A binder for this site on the DOG1 domain-containing protein has to cover a long helical surface of mixed chemistry. Leucines, methionines and alanines offer nonpolar surface to bury, but among them lie polar and charged side chains that are costly to take out of water without a partner.

The target sequence: MAPSRTDNPEMAKKHLKVRTKAKRLKTEMGKVREDQLCLIEEQSKLMTRFGEIERQCNELKQEAQMMAKQSALTRLKLELMLGILKAREGGDLVQAANLTRFLRKIVAMEKANAI

The starting design, a 66-residue minibinder that meets the site with two helices: NKELIRGLKVVLRKLQQQEAKWEAKKPRSPDPEGTQAQIDGIQEQERIVRALIAFLEAKVAAEEAS

Backbone model:
């Protein structure tokens, strides 16, 4: 079997040119991969920042909802007190007694943290 | 009644505490107009409660003087 010992100078030059182009391409591909990894890292940092902002916004919304619920319970108690006064002024003692019992129930439930 | 006056004073204290919490939240609120509406509503309720307390205290004082 004749080995590829035909050391043709022209063939050796062609092999070197191909090797040089392959090495340059490999270097360019490595540079592209490095840039791609950097972009992925920056995207991850941005996603983390967005998640932190979203969490803070949700916490503020939940706190506002809890505060609004407490304000609504206070408003309900006040409206019941006004209703009791109005019923007493109008002589409707049955209505005044019913509203008083309901107000006491709301206060008891609130004290027990059931609402 | 004196019991009703006492209850209204408790409500007033709670309204004042709730207003303070809303005021503290307002600078960082994502909805400052909604926050101000809550404050305005609470302040109006404080005015009503104060007027009721004053009315009932005067009524009790008049009954005790006679």
């Amino acid at each position: 079997m004749a080995p590829s010992r035909t050391d043709n100078p022209e063939m050796a030059k062609k092999h070197l040119k191909v090797r040089t182009k392959a090495k340059r391409l490999k270097t360019e591909m490595g540079k592209v991969r490095e840039d791609q990894l950097c972009l992925i890292e920056e995207q991850s940092k941005l996603m983390t920042r967005f998640g932190e902002i979203e969490r803070q916004c949700n916490e503020l919304k939940q706190e506002a909802q809890m505060m609004a619920k407490q304000s609504a319970l206070t408003r309900l108690k006040l409206e019941l007190m006004l209703g009791i006064l109005k019923a007493r002024e109008g002589g409707d003692l049955v209505q005044a007694a019913n509203l008083t019992r309901f107000l006491r129930k709301i206060v008891a439930m609130e004290k027990a943290n059931a609402i | 009644n004196k019991e009703l006056i006492r209850g209204l004073k408790v409500v007033l204290r709670k309204l004042q505490q709730q207003e303070a919490k809303w005021e503290a939240k307002k600078p960082r609120s994502p909805d400052p107009e909604g926050t101000q509406a809550q404050i305005d509503g609470i302040q109006e309720q404080e005015r009503i409660v104060r007027a009721l307390i004053a009315f009932l205290e005067a009524k009790v004082a008049a009954e005790e003087a006679s």

All structures and binding effects here are computational estimates, still to be confirmed by experiment. Each mutant is compared with its parent, the best design up to that point.

## Mutant 1: Q18I+Q45Y

Q18I+Q45Y is predicted to be deleterious. In the parent, Gln18 on helix 1 hydrogen-bonds to the target's Ser71, Thr74 and Gln70 backbone, while Gln45 on helix 2 lies against target Arg75 and Leu78. An isoleucine side chain cannot make those bonds, but the mutant has no reliable model, and either replacement could be responsible.

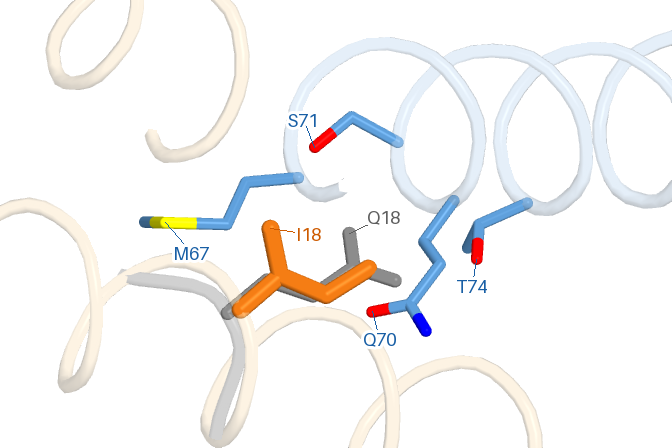
Q18I laid onto the parent's pose, with the old side chain gray, the new one orange and target Met67, Gln70, Ser71 and Thr74 blue. The close-ups each come from a single predicted structure, whose polar contacts are dashed; the description keeps to bonds found in a majority of the models.

## Mutant 2: L52I

The prediction for L52I is deleterious. Leu52, on binder helix 2, rests against target Leu82. The mutant's placement is uncertain, but since isoleucine is just as nonpolar, its branching next to the backbone may be the difficulty.

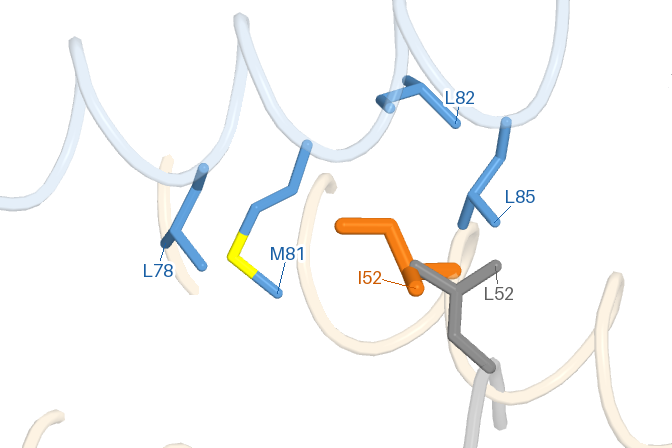
L52I with target Leu78, Met81, Leu82 and Leu85.

## Mutant 3: G7A+L15V

G7A+L15V is predicted to be neutral and is not kept. On binder helix 1, Ala7 settles against target Met81, which glycine only grazes, while Val15 gives up most of leucine's contact with target Thr74. A small gain and a small loss may cancel.

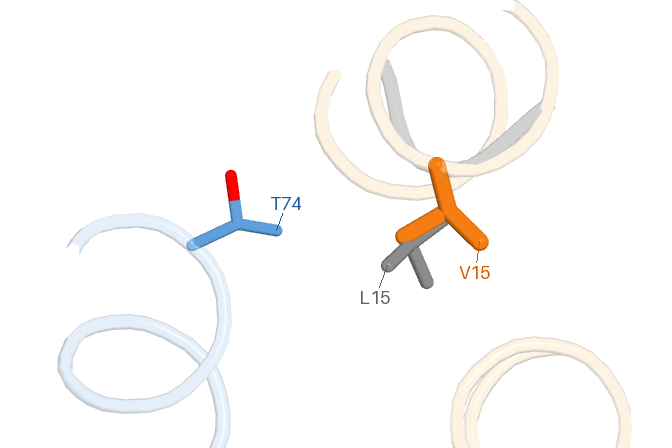
L15V beside target Thr74.

## Mutant 4: E3Q+V11F

Together, E3Q+V11F are predicted to be deleterious. Binder Glu3 has no lasting contact with the target, whereas Val11, also on helix 1, meets target Met81. Crowding by the phenyl ring is plausible, although the replacements are not separated and no dependable structure shows it.

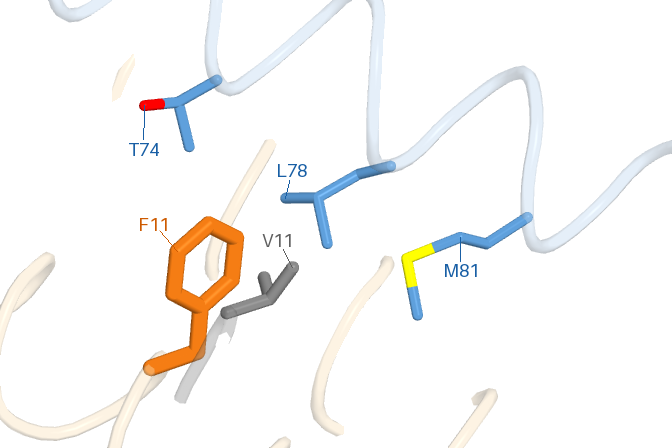
V11F near target Thr74, Leu78 and Met81.

## Mutant 5: G7L

A deleterious effect is predicted for G7L. The parent's Gly7 skims target Met81, and the mutant cannot be placed with confidence. Alanine is accommodated in mutant 3, so the gap may admit a methyl group but little more.

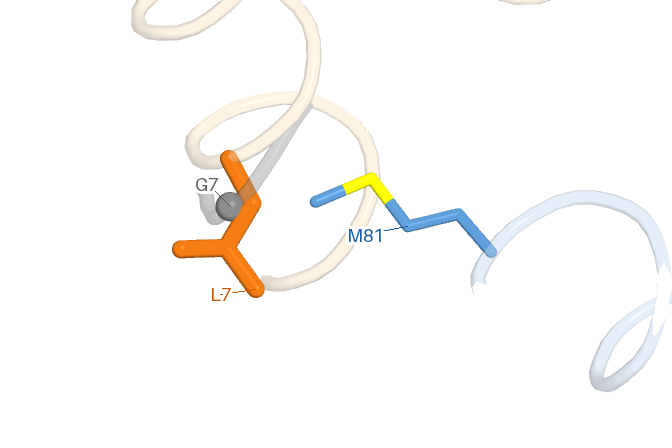
G7L next to target Met81.

## Mutant 6: K14Y

K14Y is predicted to be deleterious. Lys14, on binder helix 1, forms a salt bridge with target Glu110 but sits close to the positive charge of target Lys77. Tyrosine would remove attraction and repulsion alike, and add a bulky ring. Its contacts are unresolved, but losing the charge this way seems a poor trade.

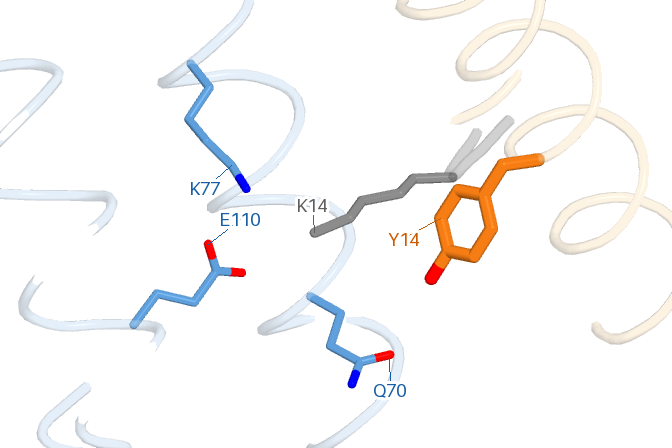
K14Y among target Gln70, Lys77 and Glu110.

## Mutant 7: L52M

L52M is predicted to be beneficial and enters the parent. Binder Met52 keeps the contact with target Leu82 and also reaches Leu85. Nearby, binder Phe55 comes against target Leu85 and Glu89, although binder Gln18 loses its hydrogen bond to target Ser71. Taken with L52I, this suggests that a flexible, unbranched chain fits between these leucines better than a branched one.

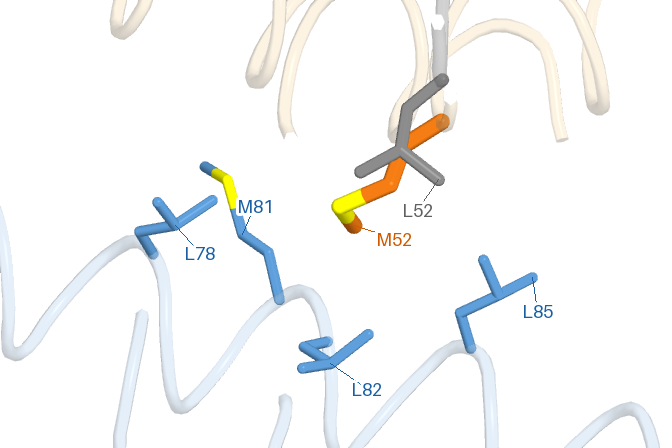
L52M with target Leu78, Met81, Leu82 and Leu85.

## Mutant 8: W22V+I42S

The prediction for W22V+I42S is strongly deleterious. Trp22, on binder helix 1, covers target Ala64, Met67 and Ala68 and hydrogen-bonds to Ser71, which binder Ile42 on helix 2 only brushes. Valine could hardly span that patch, but no trustworthy complex emerges, and the two effects are not separated.

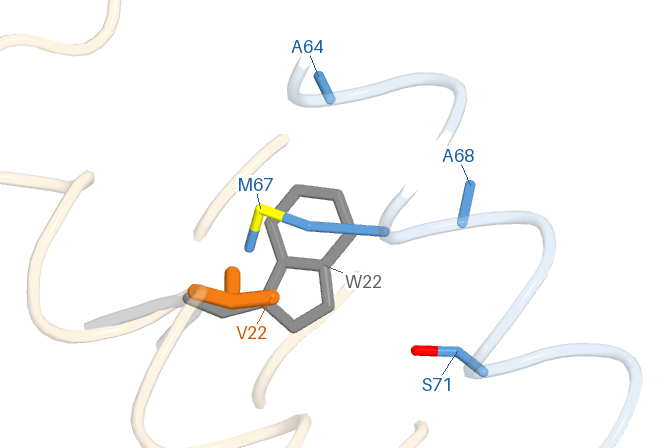
W22V laid onto the parent's pose, with target Ala64, Met67, Ala68 and Ser71.

## Mutant 9: G7F+Q38S

G7F+Q38S is predicted to be highly deleterious. Both parent residues make only glancing contact, Gly7 with target Met81 and Gln38, on helix 2, with target Ala68 and Ser71. The mutant's binding mode is uncertain. Excess bulk at position 7 would agree with G7L, though Q38S may contribute.

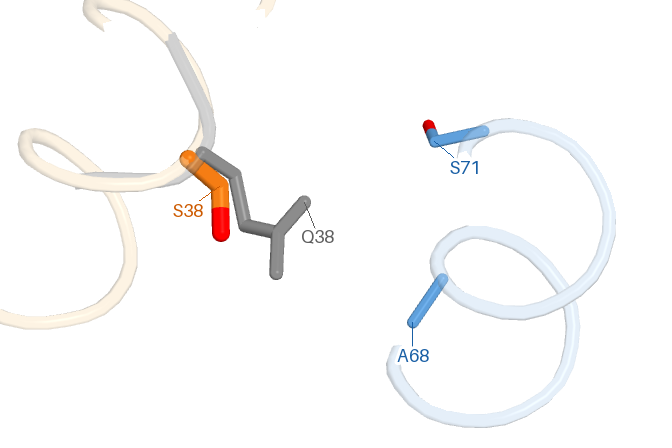
Q38S laid onto the parent's pose, near target Ala68 and Ser71.

## Mutant 10: W22I

On its own, W22I is predicted to be strongly deleterious. No reliable geometry is available, but here the loss belongs to binder position 22. The target's small Ala64 and Ala68 probably leave room for a broad ring, and isoleucine offers neither that surface nor a hydrogen bond to target Ser71.

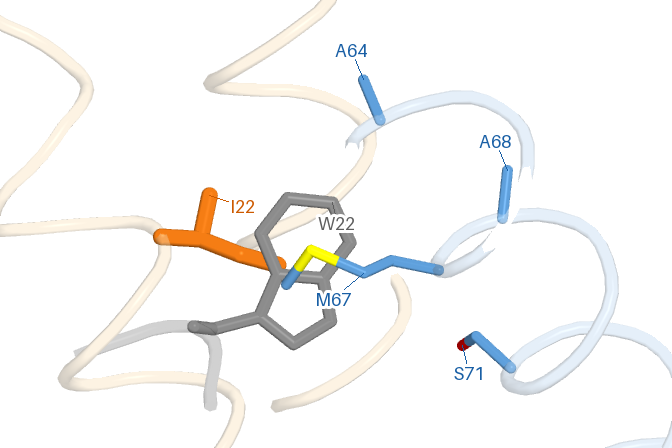
W22I with target Ala64, Met67, Ala68 and Ser71.

## Mutant 11: K14E

K14E is predicted to be strongly beneficial and is carried forward. In this parent, Lys14 sits near target Lys77 and no longer shows its salt bridge to target Glu110. Glu14 pairs with Lys77 and hydrogen-bonds to target Thr74, while binder Gln18 regains its bond to target Ser71. Turning repulsion into attraction, which tyrosine cannot do by charge, apparently outweighs the new proximity to negative Glu110.

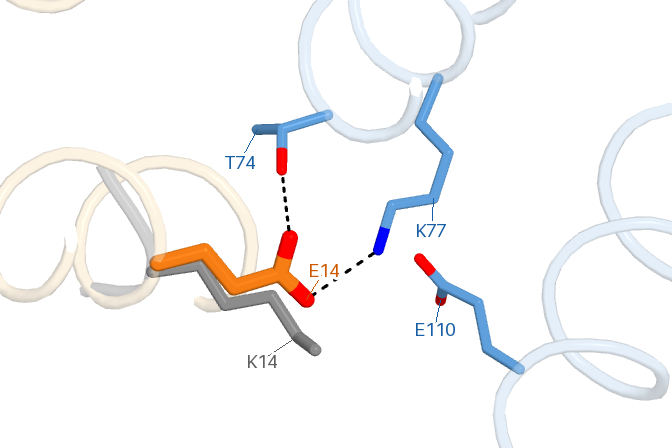
K14E among target Thr74, Lys77 and Glu110.

## Mutant 12: K59R

A neutral effect is predicted for K59R, so lysine stays. Either side chain, late in binder helix 2, forms a salt bridge with target Glu89, which may explain the tie. Elsewhere, binder Pro30 gains contact with target Cys57 and binder Phe55 loses contact with Glu89.

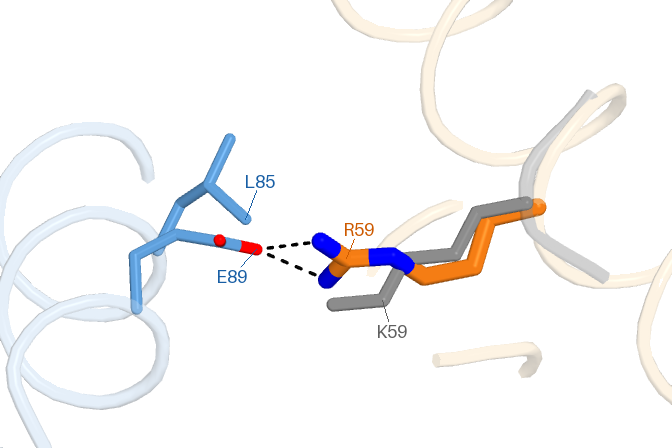
K59R beside target Leu85 and Glu89.

## Mutant 13: R28E

R28E is predicted to be neutral and is not adopted. At the end of binder helix 1, both arginine and glutamate merely graze target Leu60. With no charged partner in this parent, the sign of the charge seems to matter little.

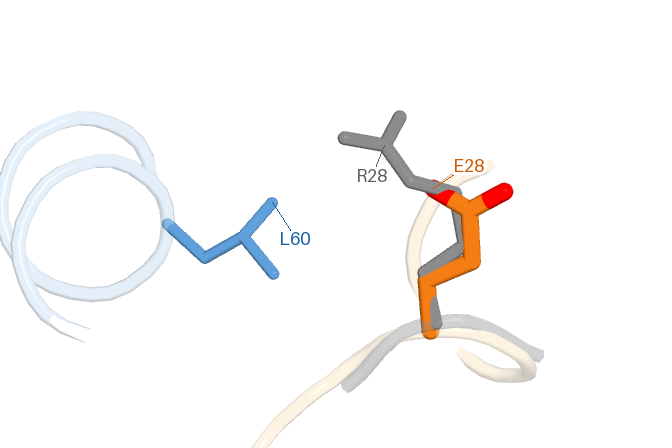
R28E near target Leu60.

## Mutant 14: L4A

For L4A the prediction is neutral, and the parent keeps leucine. Binder Ala4 retains only a trace of Leu4's contact with target Met81 and Leu85. Binder Phe55 and Leu56 also leave Leu85, and Phe55 leaves target Glu89, while binder Val11 gains target Leu78. The contacts do not explain why these losses cost so little.

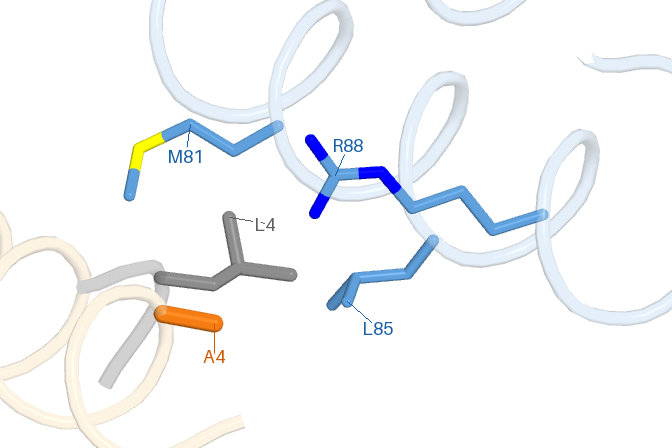
L4A with target Met81, Leu85 and Arg88.

## Mutant 15: K25F+Q45D

K25F+Q45D is predicted to be beneficial, and both replacements are kept. On binder helix 1, Lys25 lies only against target Met67, whereas Phe25 spreads over Leu60, Glu63, Ala64 and Met67. Binder Asp45 forms a salt bridge with target Arg75 and stays against Leu78. In addition, binder Lys21 meets Met67 and binder Arg28 pairs with Glu63. Both nonpolar burial and charge pairing may help, in unknown shares.

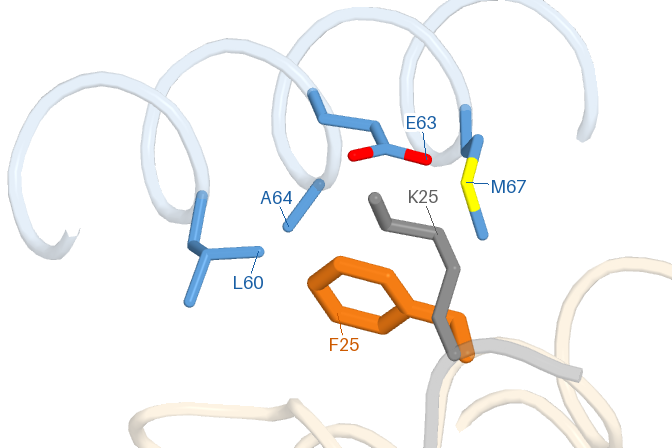
K25F with target Leu60, Glu63, Ala64 and Met67.

## Mutant 16: D45K+V49Y

A large deleterious effect is predicted for D45K+V49Y. In the parent, Asp45 pairs with target Arg75, and both Asp45 and Val49 touch target Leu78. Lysine would bring like charges together and tyrosine might crowd Leu78, but the mutant is not confidently modelled and neither cause is isolated.

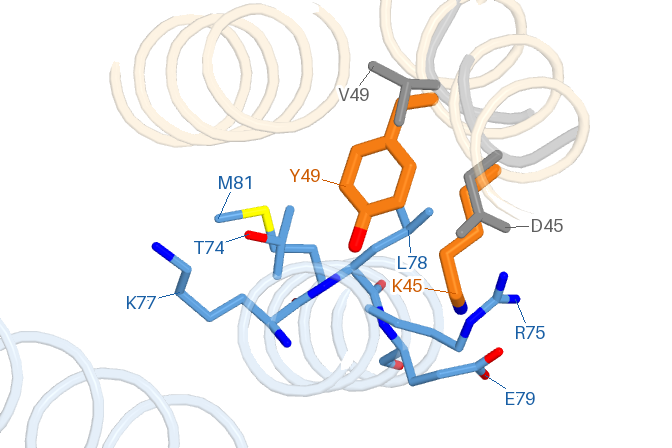
D45K+V49Y laid onto the parent's pose, with target Thr74, Arg75, Lys77, Leu78, Glu79 and Met81.

## Mutant 17: Q18N+F55Y

Q18N+F55Y is predicted to be neutral and is not retained. The binder's shorter Asn18 keeps the hydrogen bond to target Thr74 but gives up Gln70 and Ser71. Binder Tyr55 preserves the ring's contacts with target Leu85 and Glu89 and adds a hydrogen bond to Glu89. Binder Lys21 loses target Met67, and binder Met52 loses target Met81 and Leu85. The new bond may offset these losses.

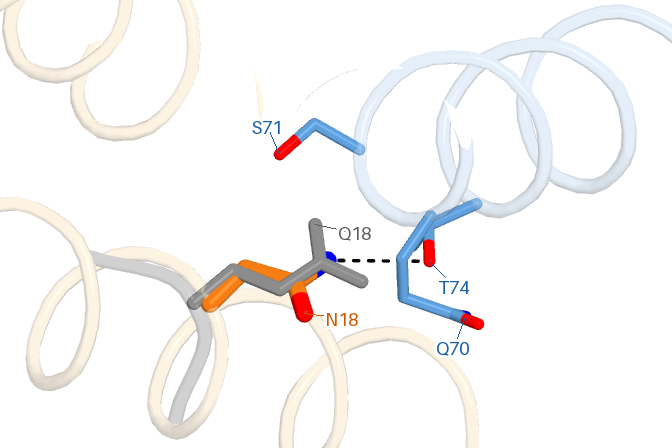
Q18N with target Gln70, Ser71 and Thr74.

## The resulting design

The best design overall is mutant 15, which carries K14E+K25F+Q45D+L52M and is predicted to be far better than the start, with a confidently modelled interface.

Its sequence: NKELIRGLKVVLRELQQQEAKWEAFKPRSPDPEGTQAQIDGIQEDERIVRAMIAFLEAKVAAEEAS

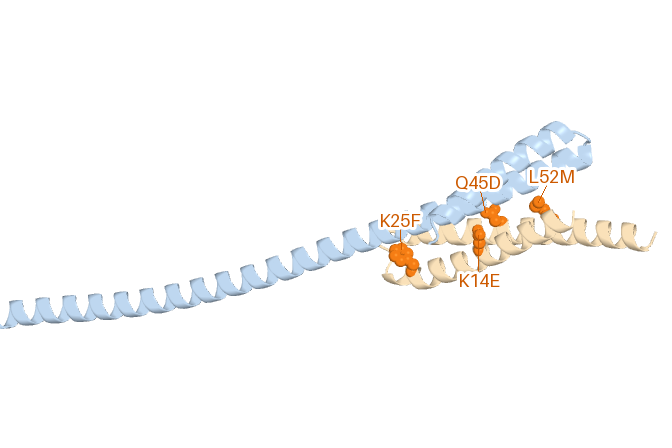
The final complex, with the target pale blue, the binder pale orange and side chains that differ from the start as orange spheres.

On binder helix 1, the predictions favor tryptophan at 22 over target Ala64, Met67 and Ala68, glutamate at 14 facing target Lys77, and a hydrogen-bonding amide at 18 near target Thr74. On helix 2, they favor methionine at 52 against target Leu82 and Leu85. Phenylalanine at binder position 25 and aspartate at 45, opposite target Arg75, are favored as a pair. Binder Leu8, Val11 and Val49 supply further nonpolar cover around target Leu78 and Met81, and either lysine or arginine at 59 serves target Glu89.

The predictions disfavor a small branched residue at binder position 22, isoleucine at 52, tyrosine at 14 and bulk at 7. Aromatic rings at 11, 45 or 49, isoleucine at 18 and lysine at 45 are also suspect, though each appears only alongside another replacement.